Mutating a minibinder against a Pseudonocardia DUF4188 protein

A tryptophan on a loop marks one edge of the binding site on our target, a DUF4188 domain-containing protein from Pseudonocardia. Beside it run helices rich in leucine, valine and arginine. Every structure and binding effect described here is computed, not measured.

Target: MTTRPGTRPAAGDICVAVVRSALGTTRLFVSGAFARPAGLIGRRLRSDDGSRSTVFRETALRGRPPSDPVVLVVRFRLRWVGRSRWAHAVFRATCGLSTPLFAGFPGFVTKLWLADPWTGVYRGVYEWDGAERAEWYAARLTRVLALVSVRGSISHVVVEGLDRGRFVDGGLPLPGGTPSERRAS

Starting binder, 65 residues: MKFVFLFFYDDENNELNYQFLFFSDDDGGLSDEDKELLKDATAALEEMMAEYNANEKKKKKEKKK

Computed backbone of the complex, before any changes:
Amino acid sequence: MTTRPGTRPAAGDICVAVVRSALGTTRLFVSGAFARPAGLIGRRLRSDDGSRSTVFRETALRGRPPSDPVVLVVRFRLRWVGRSRWAHAVFRATCGLSTPLFAGFPGFVTKLWLADPWTGVYRGVYEWDGAERAEWYAARLTRVLALVSVRGSISHVVVEGLDRGRFVDGGLPLPGGTPSERRAS
Amino acid sequence: MKFVFLFFYDDENNELNYQFLFFSDDDGGLSDEDKELLKDATAALEEMMAEYNANEKKKKKEKKK
Repeated sequence: MTTRPGTRPAAGDICVAVVRSALGTTRLFVSGAFARPAGLIGRRLRSDDGSRSTVFRETALRGRPPSDPVVLVVRFRLRWVGRSRWAHAVFRATCGLSTPLFAGFPGFVTKLWLADPWTGVYRGVYEWDGAERAEWYAARLTRVLALVSVRGSISHVVVEGLDRGRFVDGGLPLPGGTPSERRAS
Repeated sequence: MKFVFLFFYDDENNELNYQFLFFSDDDGGLSDEDKELLKDATAALEEMMAEYNANEKKKKKEKKK
């Protein structure tokens, strides 16, 4: 459903669109293939620019560990919300509706959603099975994010040869704080 | 001014699909820069949806055998 600028969509039409989207997202979880673990929620991770972000959601594929794990870190600052807690809460609630964009692709393993409430910066920390798959996804995701992000705030880094535990438990700072200087490896 | 991409499963075509909702009281609409960003974001989404749906067709074909 698409509406013209300057016209408010009818409440019934909005409700139908949201319900349809929620049903599509729900299909992924009722299959039993994906979990929403809670053990890392609230965990603070450091970034290589000195900032910290807090995990607010995790989605994980149930099953075997990856054979060639890589970590994809995506960073962006959301451009309309400033310090409004309501706007950030709406973003956090609706970002789960993006689950079909990553969960159905070969190679997806996990995603941690992170927020830094002081800066409006959000990060996604993914595990993928295979660097090529992670790069394919990141190249397209960043084009979608450009629509909602502060200009120049988007970065992504694929770190090969390790899994997310090096960042979550091992204390390695998340990469991507300054695009020209801080690529992790 | 807001816009939202909503994702849903289209049972008639057996495909993952999306719907774009644009909410604006601004009669001027989107800036030229935002129009270009929207065009590029839409292209990226269509590439992602095509890959997702191709993989789903492949899985169904293999199960049918």

The binder has two strands and a helix. Its first strand reaches from that tryptophan, target W80, past target S21, while its helix runs from target R151 to P106. Each candidate mutates the running best and is compared with it.

1. F5W+D25T changes binder F5, which rests against target L147, and D25, a loop residue with no lasting target contact. Computed binding is essentially unchanged, so the starting design stays. W5 reaches target V144 as well as L147, and T25 stays clear. This hydrophobic patch seems to accept a larger ring without rewarding it.

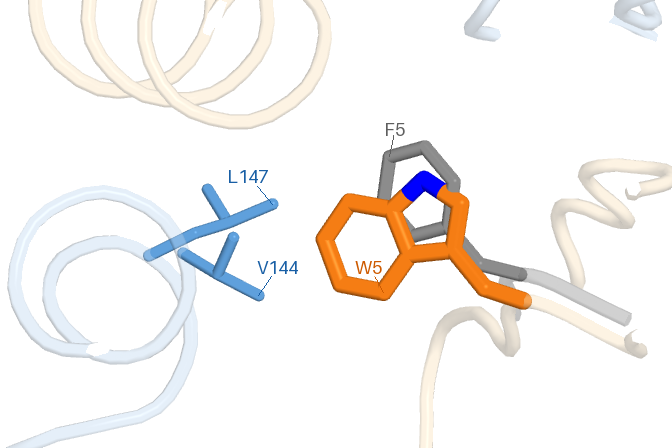
F5W near target V144 and L147, with the old side chain gray, the new one orange and target residues blue. Only one of the repeated predictions is pictured each time, with dashes for its possible hydrogen bonds; the text counts only contacts that most of the models share.

2. Y52R replaces a helix tyrosine lying against target G104 and F105. The candidate is predicted to bind more tightly and becomes the running best. R52 keeps both contacts, adds target L101 and hydrogen-bonds to the backbone of target P100. Arginine probably suits this spot because its long stem can cover nonpolar surface while its tip donates to a backbone carbonyl.

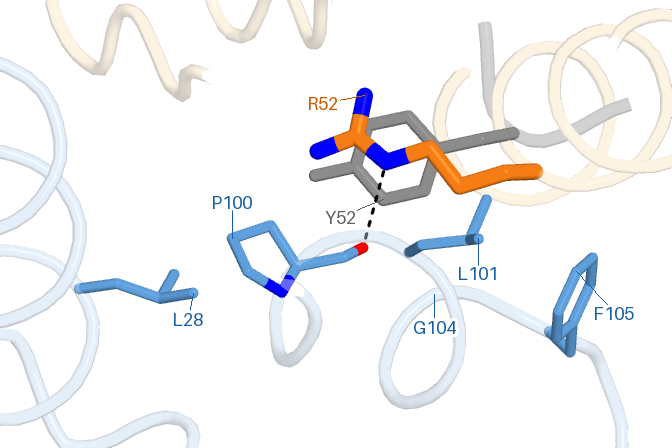
Y52R with target P100, L101, G104 and F105.

3. F8Y adds a hydroxyl to a first-strand ring touching target A17. The candidate scores level with the running best and is not kept. Y8 leans on target R20 instead, apparently an even trade.

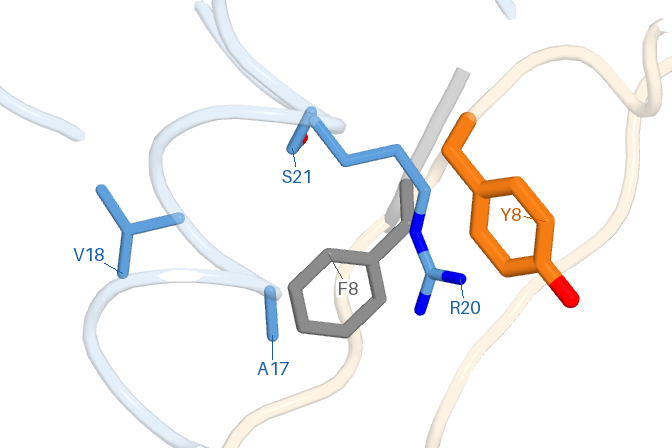
F8Y with target A17, V18, R20 and S21.

4. A44D+N53I alters two helix residues: A44, tucked against target R140 and R143, and N53, which makes no regular contact. The predicted loss is large, and the pair is dropped. The binder can no longer be placed reliably. Aspartate might seem a natural partner for arginines, but there may be little room beyond alanine's methyl group. N53I could also contribute.

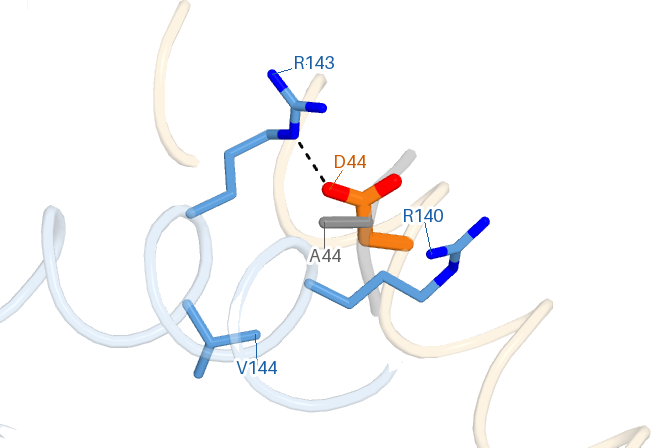
A44D with target R140, R143 and V144.

5. F22L swaps a second-strand ring that lies on target P5 and G6. Computed binding holds steady, and the running best stands. L22 only grazes target T7, R8 and P9, suggesting that the ring's contacts near the target's N-terminus add little.

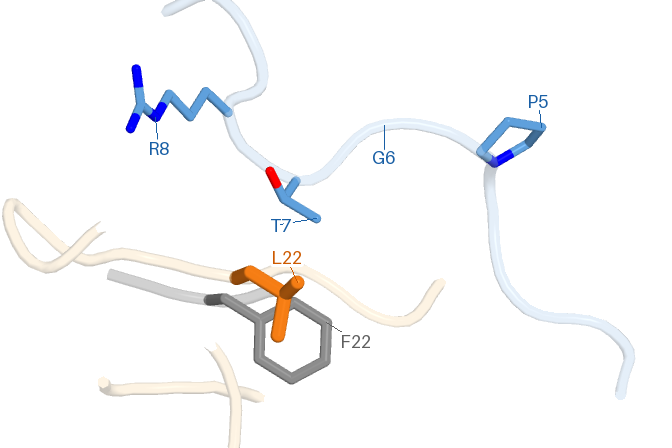
F22L with target P5, G6, T7 and R8.

6. F8S+R52P removes the ring touching target A17 and the arginine bonded to target P100. It underperforms in silico and is set aside. S8 just brushes target R20, S21 and P100, while P52 loses hold of the target. Proline cannot supply arginine's hydrogen bond and tends to disrupt helices, a plausible cause, though the two mutations cannot be separated.

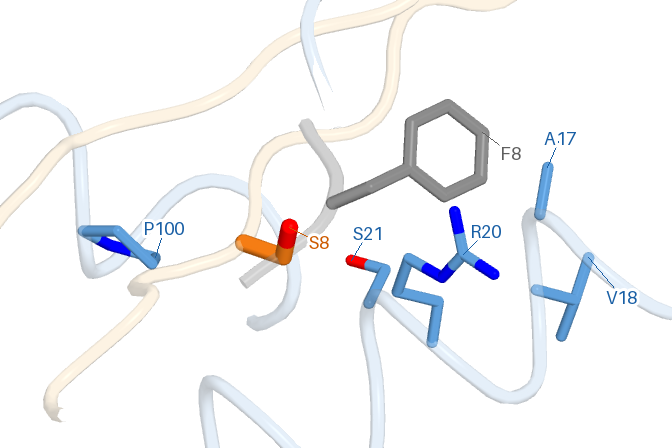
F8S with target A17, R20, S21 and P100.

7. F22H+A41L changes the ring on target P5 and G6, and a helix alanine facing target L147. The candidate scores far below the running best and is discarded. No dependable arrangement of the complex emerges. Since position 22 tolerates leucine, crowding at 41 is a reasonable suspect, but histidine's polarity may matter too.

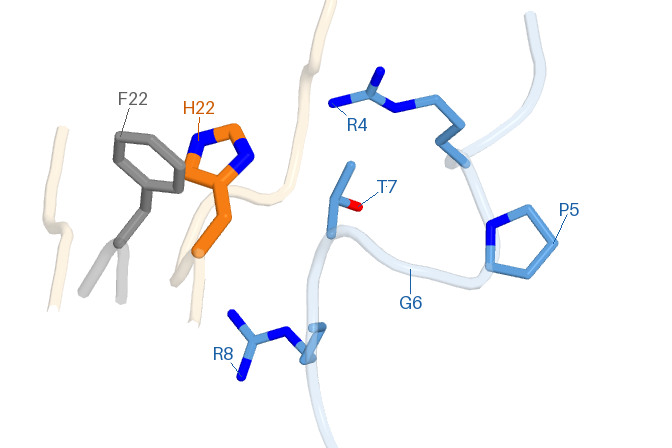
F22H with target residues R4 through R8.

8. F8Q+T42F replaces the ring at target A17 and a helix threonine that skims target P5. Computed binding goes down, so neither mutation stays. Q8 lies against target R20, F42 finds no stable partner, and binder K2, F5 and F20 lose contacts. Position 8 may prefer an aromatic, although both of its nonaromatic replacements come with a second mutation.

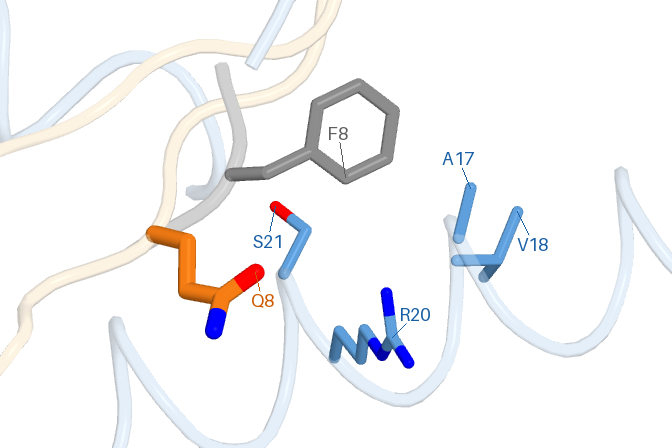
F8Q with target A17, V18, R20 and S21.

9. F7I changes a residue whose ring meets target S98 and L101 and whose backbone hydrogen-bonds to target S21. Predicted binding is about the same, and F7 remains. I7 preserves the hydrogen bond and touches target P100 and L101. A backbone bond needs no particular side chain, which may explain the tolerance.

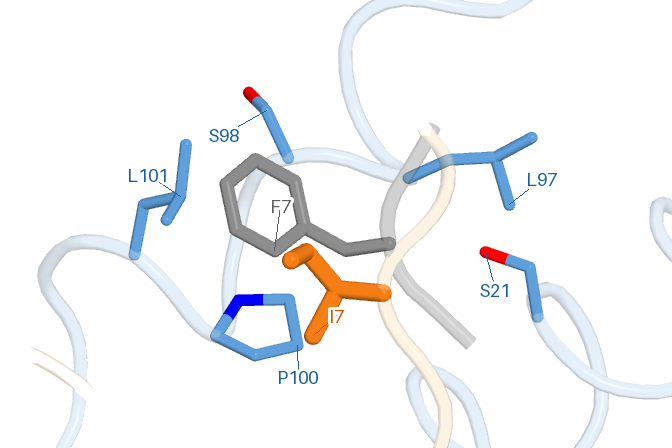
F7I with target S21, S98, P100 and L101.

10. N55H+K59L acts late in the helix. Binder N55 touches target P106 and bonds to the backbone of target G104, while K59 grazes target A103 and G104. The result is a predicted gain, and both mutations carry forward. H55 keeps the P106 contact without the hydrogen bond, and L59 only brushes target R64. The first strand also resettles, with binder V4 replacing F3 against target W80 and L147. These contacts do not clearly explain the gain.

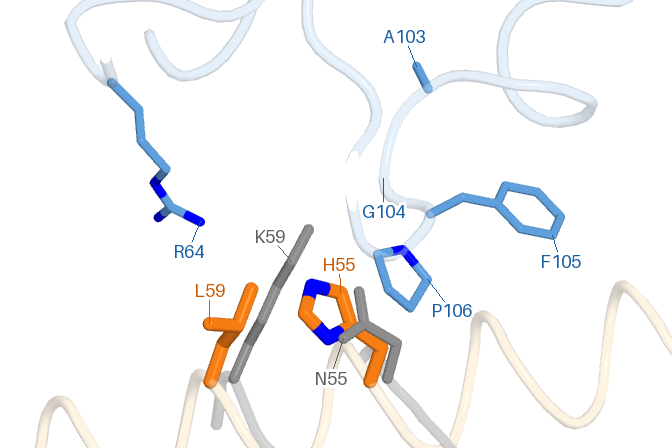
N55H+K59L with target R64, A103, G104, F105 and P106.

11. F7H+L21H puts histidine into both strands. Binder F7 now touches target A17, V18, S21 and L97, and binder L21 touches target P9 and I14. The candidate scores alongside the running best and is not adopted. H7 meets target R20 and S21, and H21 meets target A17. The strands seem able to trade one set of contacts for another.

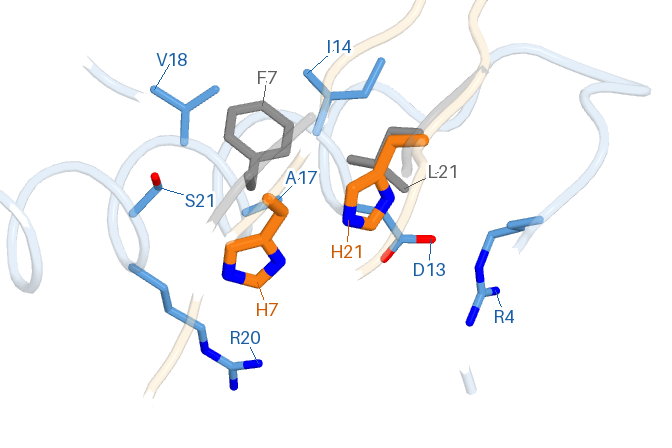
F7H+L21H with target I14, A17, V18, R20 and S21.

12. D26E+A44L+R52M changes a loop aspartate away from the target, the alanine against target R140 and R143, and the arginine now bonded to the backbones of target P100 and A103. Computed binding falls sharply, and all three are rejected. The binder's placement becomes uncertain. Leucine may crowd position 44, as aspartate may have done, and methionine cannot reproduce arginine's hydrogen bonds. Either could be responsible.

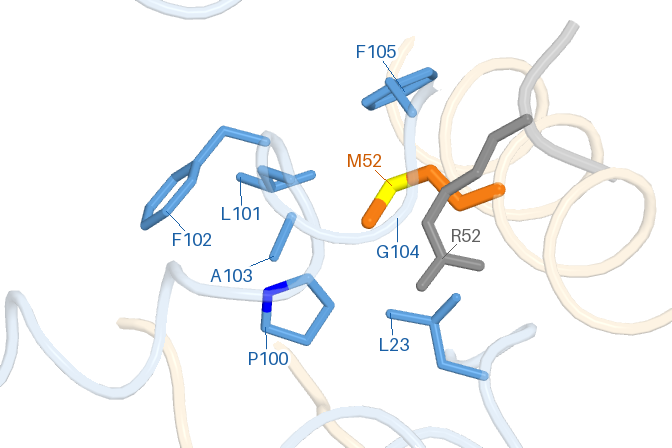
R52M with target residues P100 through F105.

13. K2L+Y18L+F22I replaces strand residues touching target W80, T2 and P5, respectively. The candidate is predicted to bind much more weakly and goes no further. L2 and L18 lose their partners, I22 merely skims target P9, and the binder repositions. Losing lysine's contact with tryptophan and two aromatic rings together may loosen the strands.

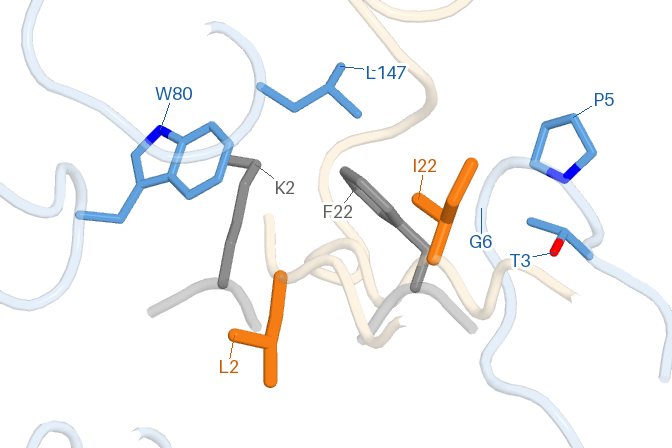
F22I+K2L with target T3, P5, G6, W80 and L147.

14. F22N+S24Y+H55L alters the ring on target P5, a loop serine grazing target R8, and the histidine on target P106. It scores below the running best, which stays. N22 touches target G6, the other two keep their partners, and the binder sits differently. Polar asparagine may weaken the second strand, but the contacts single out no cause.

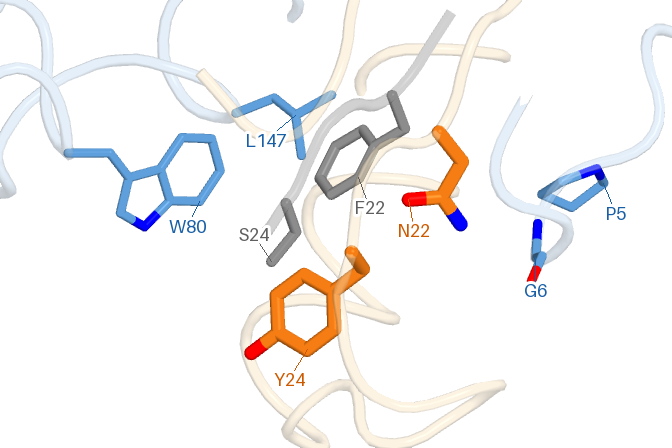
F22N+S24Y with target P5, G6, W80 and L147.

15. N17E+Y18H changes second-strand neighbors: binder N17 brushes target M1 and T2, and Y18 rests on target T2. This brings a predicted loss, and the pair is left behind. E17 has no regular partner, H18 hardly reaches T2, and binder L21 and F22 lose contacts. Both replacements of Y18 accompany losses, hinting that tyrosine helps seat this strand, though neither is tested alone.

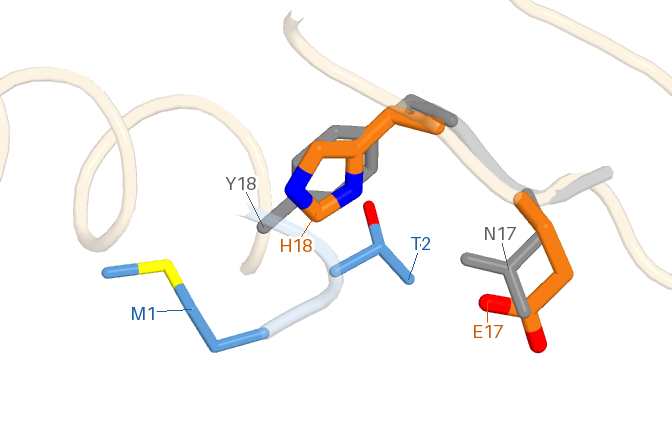
Y18H+N17E with target M1 and T2.

16. M48Y replaces a helix methionine nestled among target L101, F105, W136, Y137 and R140. Computed binding drops, so methionine stays. Y48 retains most of these partners but loses F105, and the binder moves. As a lone mutation, it suggests that a flexible side chain fits this pocket better than a rigid ring with a polar tip.

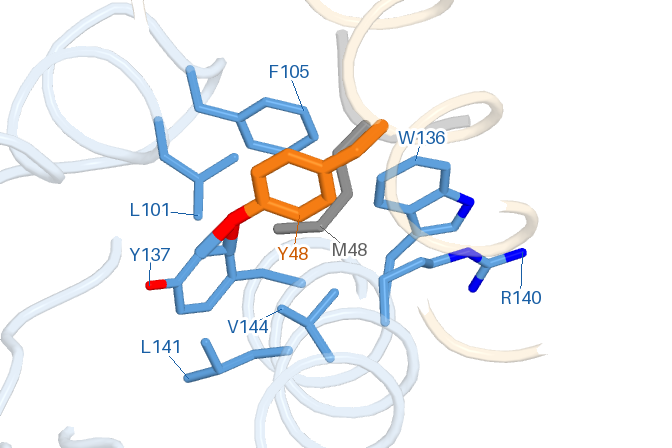
M48Y with target L101, F105, W136, Y137 and R140.

17. L16M+F23I+E51R changes binder L16 on target P100, F23, which currently has no firm contact, and E51, beside target P106 and W136. It outperforms the running best in silico and takes its place. M16 and R51 keep the same partners, while I23 grazes target I14. Arginine may suit tryptophan's electron-rich ring better than glutamate does, but no mutation can be credited individually. The binder also shifts, returning F3 to target W80 and L147, a move seen in losing candidates too.

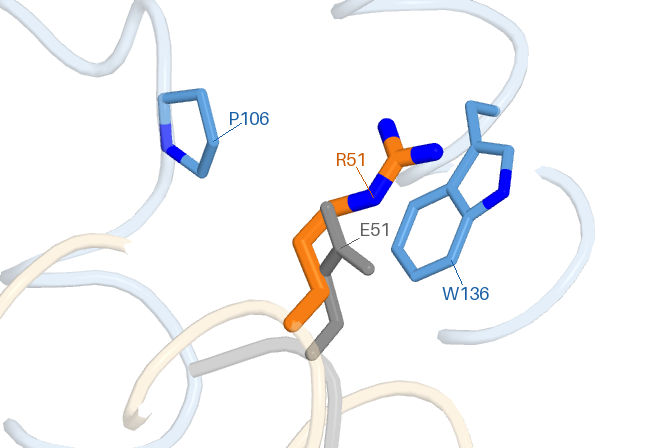
E51R with target P106 and W136.

The overall best is candidate 17, carrying L16M+F23I+E51R+Y52R+N55H+K59L. It is predicted to bind far more tightly than the starting design, and its interface is modelled with confidence.

Final binder: MKFVFLFFYDDENNEMNYQFLFISDDDGGLSDEDKELLKDATAALEEMMARRNAHEKKLKKEKKK

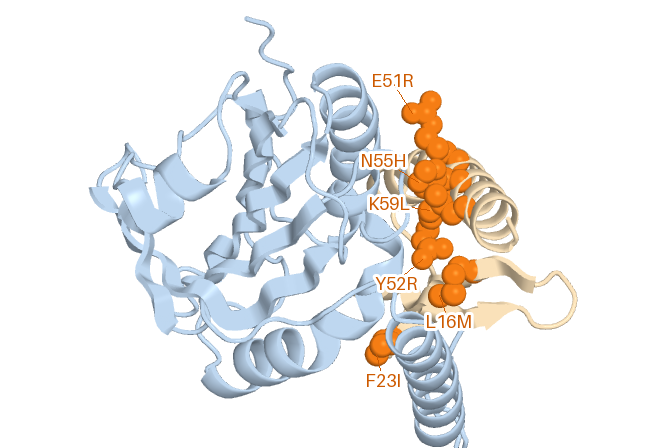
The final complex, with the target pale blue, the binder pale orange and side chains that differ from the start as orange spheres.

Against this target, the predictions favor a helix with flexible, hydrophobic methionine at binder position 48, in the pocket around target L101, F105 and W136. They favor arginine at 52, bonding to the backbones of target P100 and A103, the only gain traced to a single mutation. Binder R51 and H55 cover target P106, though their individual value is unknown. Small alanines at 41 and 44 appear to let the helix sit close. Binder E33, D34, D40, E47 and D11 form salt bridges with target R151, R79, R143, R140 and R27, respectively, but none is tested by mutation.

On the strands, the modelled interface uses binder F3 against target W80 and L147, hydrophobic residues at 5 and 6, and a backbone bond from position 7 to target S21. The side chain at 7 can vary, while aromatics look safest at 8 and 18. The predictions argue against tyrosine at 48 and, less certainly because other mutations came along, against enlarging 41 or 44, replacing R52, or stripping several strand contacts at once.